User: The target is a thermonuclease family protein from Rhodococcus.

Target sequence: MDRVIDGDTVDVLLATGGEPVRVRILGIDTPETVDPDAPVQCWGPEANAWAHQQLDGTTITVTADPVADDTDRYGRLLRYVLLPDGSNYSVRAAETGMARAYIYQGQQLTEAANIAAAQATAQSNGVGLWGAPCFGEAARR

Starting nanobody, numbered sequentially along its chain: QLQLVESGGGLVQAGGSMRLSCAASRNIALDEVGWHRQAPGKQRELVAKIFLESTYYADSVKGRFTISRDNTKNTVYLQMNSLKVEDTAVYYCAAYDFNLLKWYWGQGTQVTVSS

Folding the sequences together gives this model.
Amino acid sequence: MDRVIDGDTVDVLLATGGEPVRVRILGIDTPETVDPDAPVQCWGPEANAWAHQQLDGTTITVTADPVADDTDRYGRLLRYVLLPDGSNYSVRAAETGMARAYIYQGQQLTEAANIAAAQATAQSNGVGLWGAPCFGEAARR
Amino acid sequence: QLQLVESGGGLVQAGGSMRLSCAASRNIALDEVGWHRQAPGKQRELVAKIFLESTYYADSVKGRFTISRDNTKNTVYLQMNSLKVEDTAVYYCAAYDFNLLKWYWGQGTQVTVSS
């Protein structure tokens, strides 16, 4: 793990060394916090802090989804992140209310059902971005 | 199972101060923790919330109440200053266990603000 950019974007160092590789984490969209051209979204700072707590200083596994492209139009790797305990980070982020389930261009990712179920649990429990003050609203829209 | 015990409530005159404590049966540094209150005939409302380094306050208490935590004591505090009669309520501590995916609630402590 090299660094957390935000809750759905990380730079990773391969065990063999070399330059960091940027990963867009599949299946989720975290509230915006770091883009200078966009407003900070509700729960953005909190989701970012949570992502740092989960990922900083850890050894993670990145895995592809056979349904997804290998990279996006920005050249980022499209991967799931597996935490040291083997759990899927996208599922954890959704079930804790730190990210929304996200479907890119209608692609039904392999983990999409699990991520959607995790989001529903967070919504039902009113946790993270689903509770006060956001109540599921992305922004001061 | 997470247990939460509130203390520090009681009777206080308007304009006074009071500090509530919420003692947890385990470390809650990574939990989402909040103080809620329920006045007679009203619905329970969130008063303040703490998660990691972020805090939130209801508009009715902003500037008067402060949530804080002491992770060495597994305790979350609510410092209440400039108390008003309308702050009279039962105050509840709540924490969300991210592993068990559920809220845990204390039994509440009564705060009564007299004029």
């Amino acid at each position: 793990m090299d660094r957390v950019i935000d809750g759905d974007t990380v730079d990773v160092l391969l065990a063999t060394g070399g330059e960091p590789v940027r990963v867009r984490i599949l299946g989720i969209d975290t509230p915006e916090t770091v883009d200078p051209d966009a407003p900070v979204q509700c729960w953005g700072p909190e989701a970012n802090a949570w992502a740092h707590q989960q990922l900083d200083g850890t050894t993670i596994t990145v895995t592809a989804d056979p349904v997804a492209d290998d990279t996006d139009r920005y050249g980022r790797l499209l991967r799931y992140v597996l935490l040291p305990d083997g759990s899927n980070y996208s599922v954890r982020a959704a079930e804790t209310g730190m990210a929304r389930a996200y479907i890119y261009q209608g692609q039904q990712l392999t983990e999409a059902a699990n991520i959607a179920a995790a989001q529903a649990t967070a919504q039902s429990n009113g946790v993270g971005l689903w509770g006060a003050p956001c109540f599921g609203e992305a922004a001061r829209r | 199972q997470l247990q939460l015990v509130e203390s520090g409530g009681g009777l206080v005159q308007a304009g006074g101060s009071m500090r509530l404590s919420c003692a947890a049966s385990r470390n809650i540094a990574l939990d989402e923790v909040g103080w809620h209150r329920q006045a007679p005939g009203k619905q329970r409302e969130l008063v303040a919330k703490i998660f990691l380094e972020s805090t939130y306050y209801a508009d009715s208490v902003k500037g008067r109440f402060t949530i804080s935590r002491d992770n060495t004591k597994n305790t979350v505090y609510l410092q209440m200053n400039s108390l008003k009669v309308e702050d009279t309520a039962v105050y509840y501590c709540a924490a969300y266990d991210f592993n068990l995916l559920k809220w845990y609630w204390g039994q509440g402590t009564q705060v009564t603000v007299s004029s």

All structures and binding effects here are computed predictions, with no experimental measurements behind them. What happens with F51R in the binder?

Reply: F51, in CDR2, rests against the target's helical residues E46 and W50 and its loop residue M98. With arginine there, predicted affinity falls sharply. The complex cannot be modelled reliably, so there are no new contacts to read. A flexible, charged side chain probably suits the nonpolar surface of W50 and M98 poorly, even with an acid nearby. The starting nanobody remains the working design.

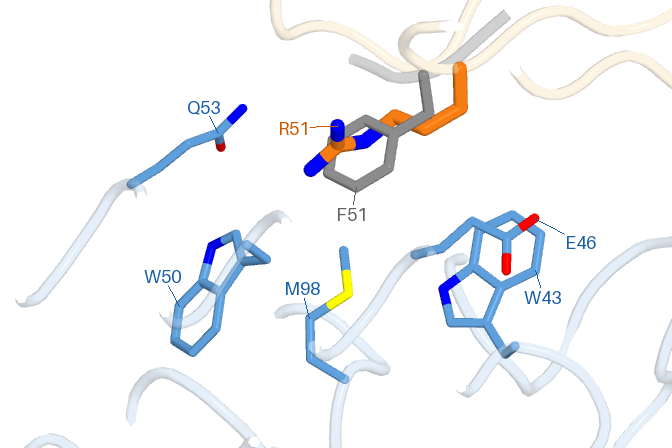
Binder change F51R, with the old side chain in gray, the new one in orange, and target residues W43, E46, W50, Q53 and M98 in blue. Each close-up shows one of several predicted models, with close polar atoms joined by dashes; the text goes by what most predictions agree on, which may be fewer bonds.

User: What about F51Y, which adds a hydroxyl to that ring?

Reply: Against phenylalanine, with its contacts to target E46, W50 and M98, predicted affinity is essentially unchanged. Tyrosine keeps E46 and M98 and touches target W43 in place of W50. Elsewhere, binder S54 gains a hydrogen bond to target E46, and binder W103 meets target V127. The site seems to tolerate the hydroxyl without rewarding it, and F51 stays.

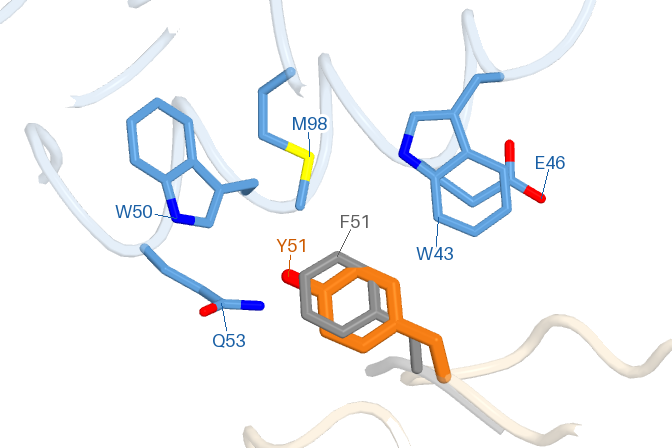
Binder change F51Y beside target W43, E46, W50, Q53 and M98.

User: How does L52F, at the neighboring position, fare?

Reply: Binder L52 lies against A49 and W50 on the target helix. This change is predicted to improve binding. Phenylalanine keeps those contacts and reaches target Q53, likely because a broad ring covers more of the helix face. Binder K49 also gains packing against target A132, and the S54 hydrogen bond and W103 contact from the previous design appear here too. L52F joins the working design.

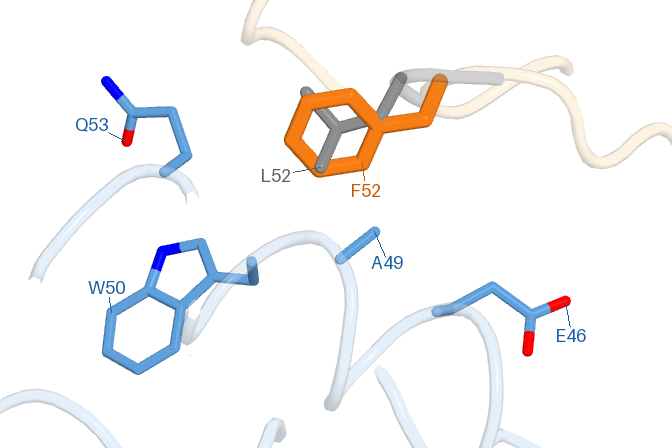
Binder change L52F beside target E46, A49, W50 and Q53.

User: And if that ring becomes histidine, F52H?

Reply: Binder F52 spans target A49, W50 and Q53. Predicted affinity decreases with histidine. It forms a hydrogen bond to Q53 but gives up the packing along the helix, while binder W103 loses contact with target V127. A polar bond apparently cannot replace the coverage of a larger, nonpolar ring here, so F52 is kept.

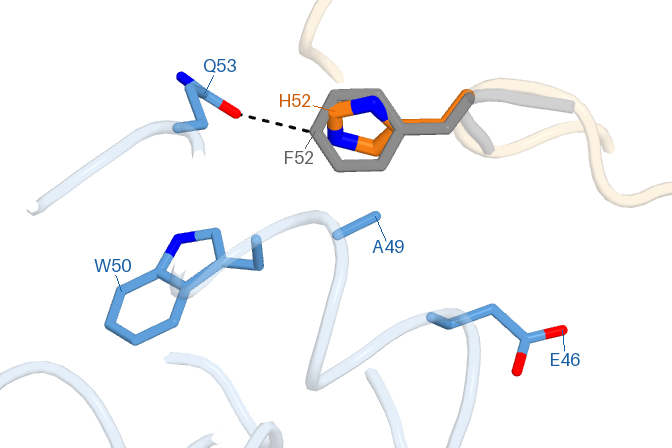
Binder change F52H with target E46, A49, W50 and Q53.

User: What does Y96F do in CDR3?

Reply: Binder Y96 sits against the target loop residues N125 and V127 and is hydrogen-bonded to N125. Without the hydroxyl, predicted affinity rises. F96 still touches both residues, although its hydrogen bond is gone, as is the one from the backbone of binder L101 to target N125. The contacts alone do not explain the gain. Possibly, taking the hydroxyl out of water costs more than its bond repays. The working design now carries L52F and Y96F.

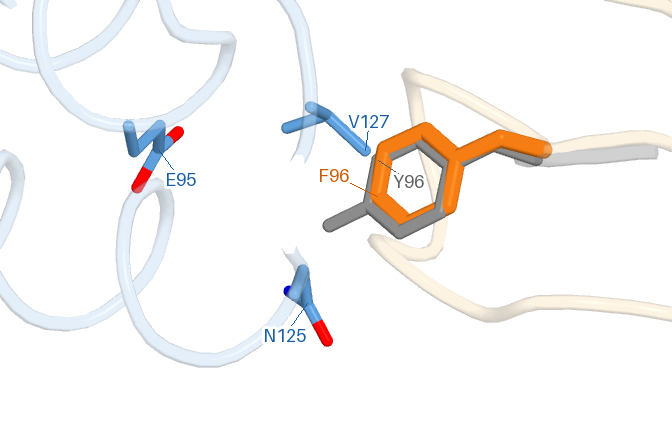
Binder change Y96F near target E95, N125 and V127.

User: Further along CDR3, what about W103D?

Reply: Binder W103 forms a hydrogen bond to the backbone of target N125 and leans on target V127. Aspartate is predicted to impair binding. It makes no lasting contact with the target, and other contacts shift, with binder F96 leaving target N125 and binder F52 leaving target Q53. The likely problem is that a short acid offers neither the indole's hydrogen-bond donor nor its broad surface. W103 is retained.

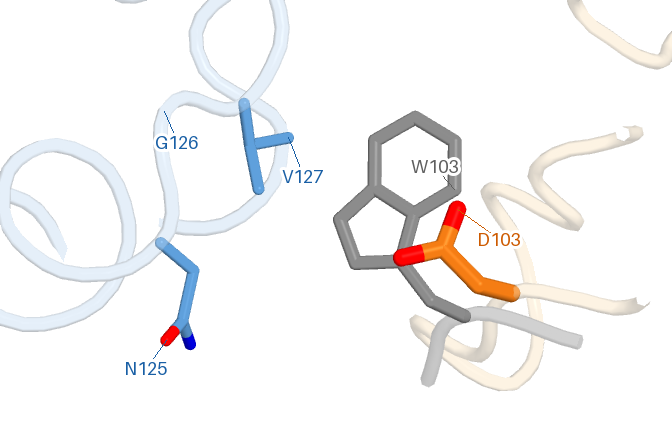
Binder change W103D near target N125, G126 and V127.

User: How does a design with F51L compare?

Reply: In the working design, binder F51 touches target W43, E46, W50 and M98. Predicted affinity falls with leucine, which reaches only W43. Being hydrophobic seems insufficient here, and the length and flat face of a ring are probably needed to bridge the target's helix and loops. F51 stays.

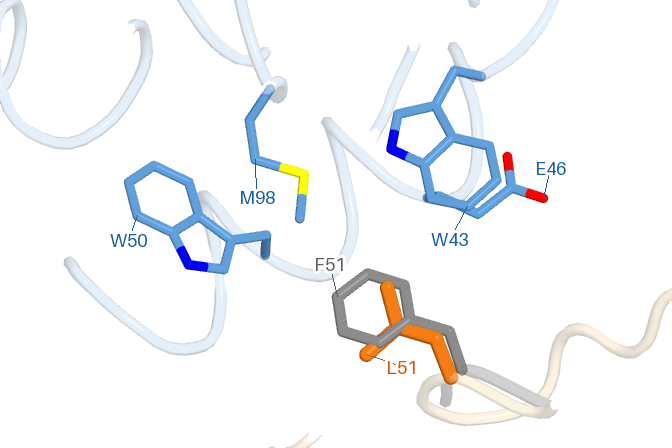
Binder change F51L among target W43, E46, W50 and M98.

User: What happens with E53D in the binder's CDR2?

Reply: Binder E53 has no persistent contact with the target. Predicted affinity holds about level when it is shortened to aspartate. D53 finds no partner either, so keeping the charge at an unengaged position presumably alters little. The change is not carried forward.

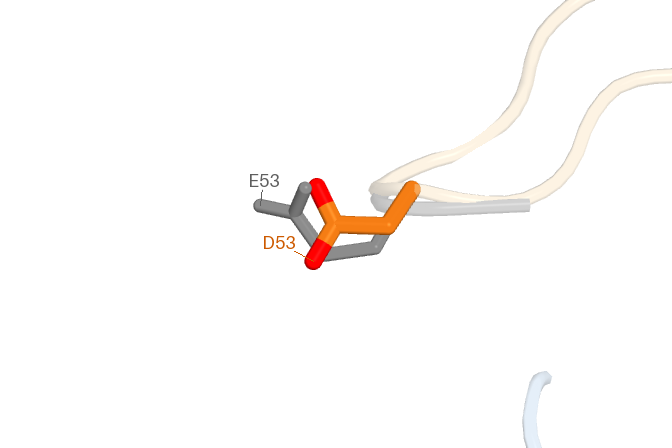
Binder change E53D, with no target residue close enough to be drawn.

User: And S54N, one position along?

Reply: Binder S54 sits against target E46 and forms a hydrogen bond with it. The change is predicted to impair binding. Asparagine still touches E46, but the bond disappears. Among other shifts, binder E32 gains contacts with target W43 and G128, while binder K49 and Y56 lose their packing against target A132. Asparagine may do worse because it surrenders the bond without adding any packing of its own. The working design keeps S54.

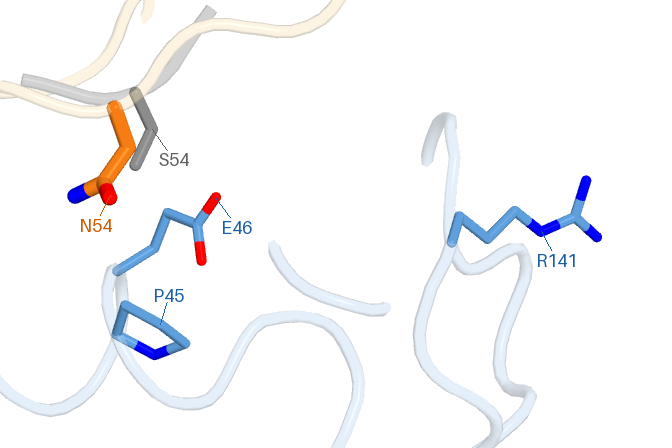
Binder change S54N near target P45, E46 and R141.

User: What does methionine do at position 51, in F51M?

Reply: It replaces the ring that contacts target W43, E46, W50 and M98, and predicted affinity decreases. Like leucine, methionine holds on to W43 alone. Binder E32 again picks up target W43 and G128, but a flexible chain seems unable to fill the site as the rigid ring does. The working design is unchanged.

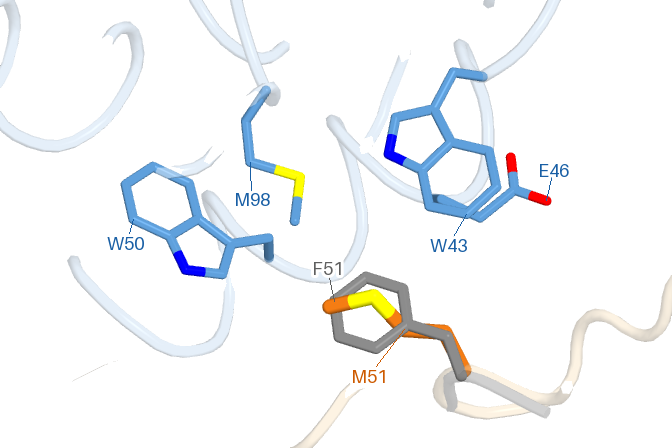
Binder change F51M among target W43, E46, W50 and M98.

User: How about W103E?

Reply: This removes the tryptophan that bonds to the backbone of target N125 and covers target V127. Predicted affinity falls. Glutamate settles on no target residue, binder F96 loses target N125, and binder K49 loses target W43. Its extra length over aspartate does not restore the contacts, which suggests that reach alone is not what the acids lack. W103 stays.

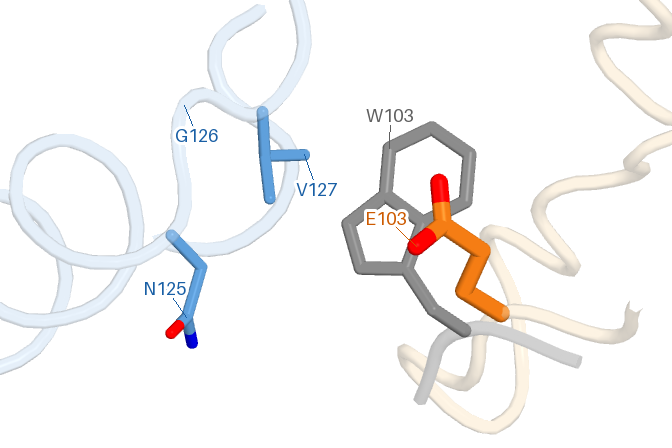
Binder change W103E near target N125, G126 and V127.

User: What is the result for F51S?

Reply: Serine takes the place of the ring lying among target W43, E46, W50 and M98, and predicted affinity decreases steeply. S51 touches only W43. Binder F52 now reaches target M98, but that does not make up the loss. A small polar residue probably leaves more of this nonpolar site unfilled than leucine or methionine does. F51 is kept.

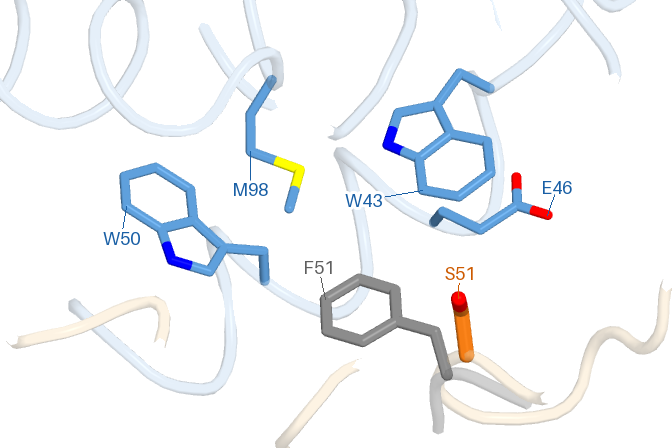
Binder change F51S among target W43, E46, W50 and M98.

User: And leucine at position 103, W103L?

Reply: Binder W103 provides the bond to the target's N125 backbone and the contact with its V127. Leucine is predicted to impair binding. It does not stay in touch with the target, and as with the acids, binder F96 and K49 lose target N125 and W43, respectively. Since an uncharged replacement also does worse, the common cause is likely the missing indole. The working design retains W103.

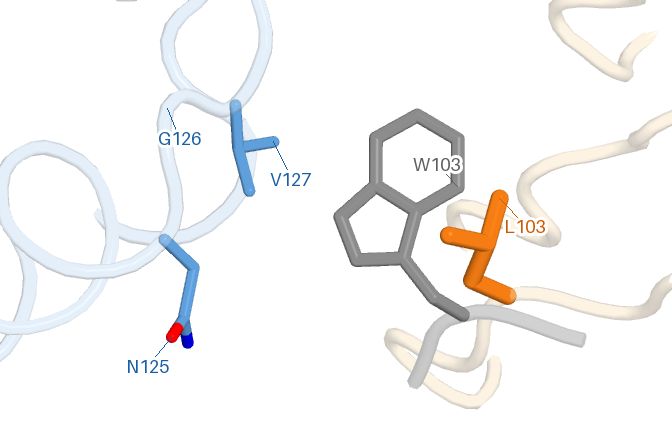
Binder change W103L near target N125, G126 and V127.

User: Back in CDR2, what does Y56L do?

Reply: Binder Y56 lies against A132 and P133 in a target loop. With leucine, predicted affinity falls a long way. L56 keeps P133 and meets target W43 but loses A132. Binder K49 also stops packing against A132, which binder L46 now touches. Aromatic rings often stack well on proline, and leucine may be a poor substitute for that flat face. Y56 stays.

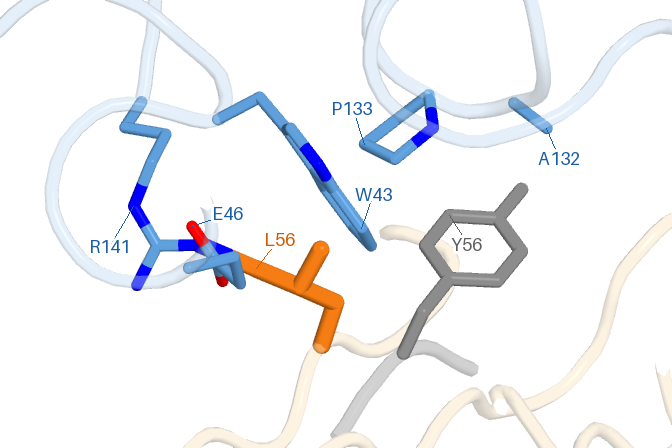
Binder change Y56L with target W43, E46, A132, P133 and R141.

User: How does the design with F96T turn out?

Reply: Binder F96 rests on target N125 and V127. Threonine is predicted to impair binding severely. It has no stable contact with the target, and binder W103, though now packed against N125, loses its hydrogen bond to that residue's backbone. Taken with Y96F, this suggests that the ring is what matters at position 96, both for covering the loop and perhaps for orienting W103. F96 is kept.

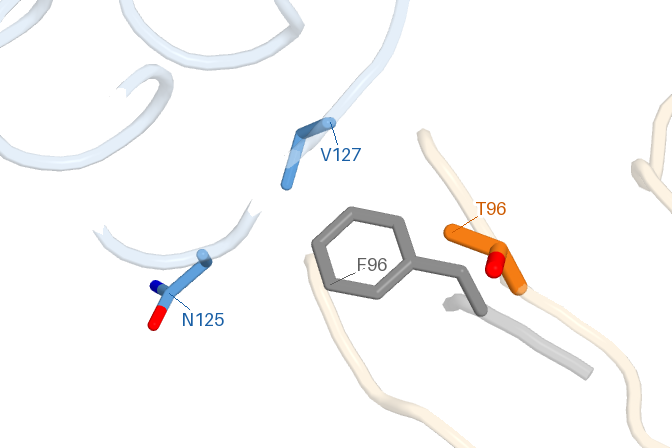
Binder change F96T beside target N125 and V127.

User: What happens with S54F?

Reply: Binder S54 engages only target E46, through packing and a hydrogen bond. Predicted affinity increases with phenylalanine. The bond is lost, but the ring lies across target P45, E46 and A49 on the helix. Unlike asparagine, it seems to bury enough extra surface to outweigh that loss. S54F joins L52F and Y96F in the working design.

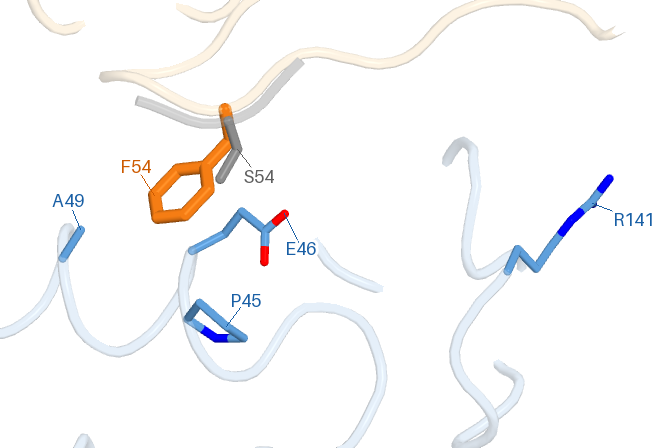
Binder change S54F near target P45, E46, A49 and R141.

User: And F54H at the same position?

Reply: Binder F54 covers target P45, E46 and A49. When histidine replaces it, predicted affinity falls. H54 keeps P45 and E46 but no longer reaches A49. In CDR3, binder L101 regains its backbone hydrogen bond to target N125, and binder F98 replaces W103 against target V127. As at position 52, a smaller, more polar ring probably matches the helix surface less well, so F54 remains.

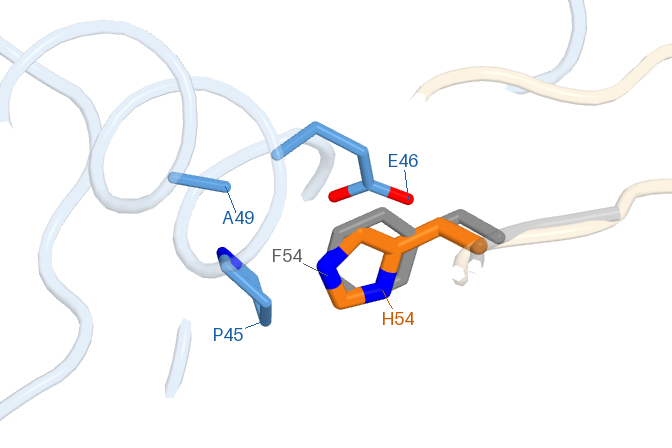
Binder change F54H beside target P45, E46 and A49.

User: What about Y56I?

Reply: The tyrosine being replaced contacts target A132 and P133. Predicted affinity decreases greatly with isoleucine. No dependable binding arrangement emerges, so contacts cannot explain the result. Together with Y56L, it suggests that a branched aliphatic side chain cannot stand in for tyrosine here. Y56 is retained.

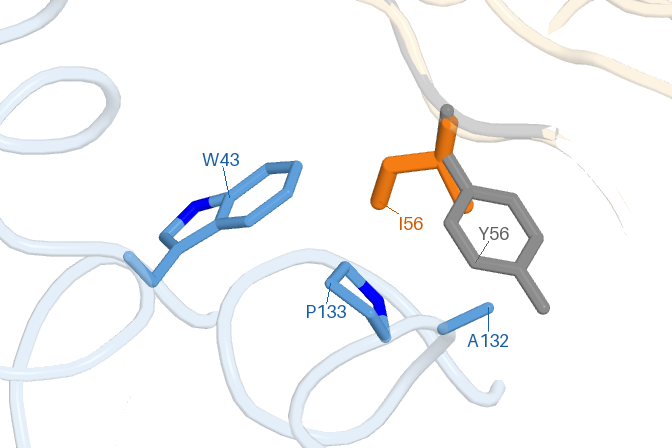
Binder change Y56I, laid onto the working design's pose, with target W43, A132 and P133.

User: Which design is best overall?

Reply: It is the one carrying L52F, S54F and Y96F. Its predicted affinity rises far above that of the starting nanobody, and its interface is modelled with confidence.

Final sequence: QLQLVESGGGLVQAGGSMRLSCAASRNIALDEVGWHRQAPGKQRELVAKIFFEFTYYADSVKGRFTISRDNTKNTVYLQMNSLKVEDTAVYYCAAFDFNLLKWYWGQGTQVTVSS

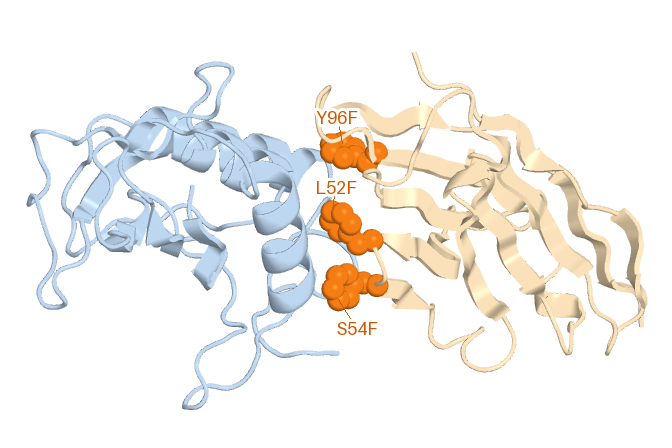
The whole final complex, with the target in pale blue, the binder in pale orange, and the side chains from L52F, S54F and Y96F as orange spheres.

User: What does this target want from a binder?

Reply: The predictions favor aromatic side chains laid over the target's P45 to Q53 helix and the nearby loops. In CDR2, binder position 51 calls for phenylalanine or tyrosine, with phenylalanine bridging target W43, E46, W50 and M98. Phenylalanines at binder positions 52 and 54 extend the coverage along the helix, and binder Y56 suits target A132 and P133.

In CDR3, the predictions favor phenylalanine at 96 against target N125 and V127, and tryptophan at 103 for both packing and a hydrogen bond to the N125 backbone. Binder L30, K49, F98 and L101 also contact the target, though no design tests them.

The changes to avoid are those that remove these rings. The largest predicted losses come from arginine or serine at binder position 51, leucine or isoleucine at 56, and threonine at 96. Also disfavored are leucine or methionine at 51, histidine at 52 or 54, asparagine at 54, and an acid or leucine at 103. At positions 52, 54 and 96, the predictions favor a well-packed nonpolar ring even over a side chain that forms a hydrogen bond with the target.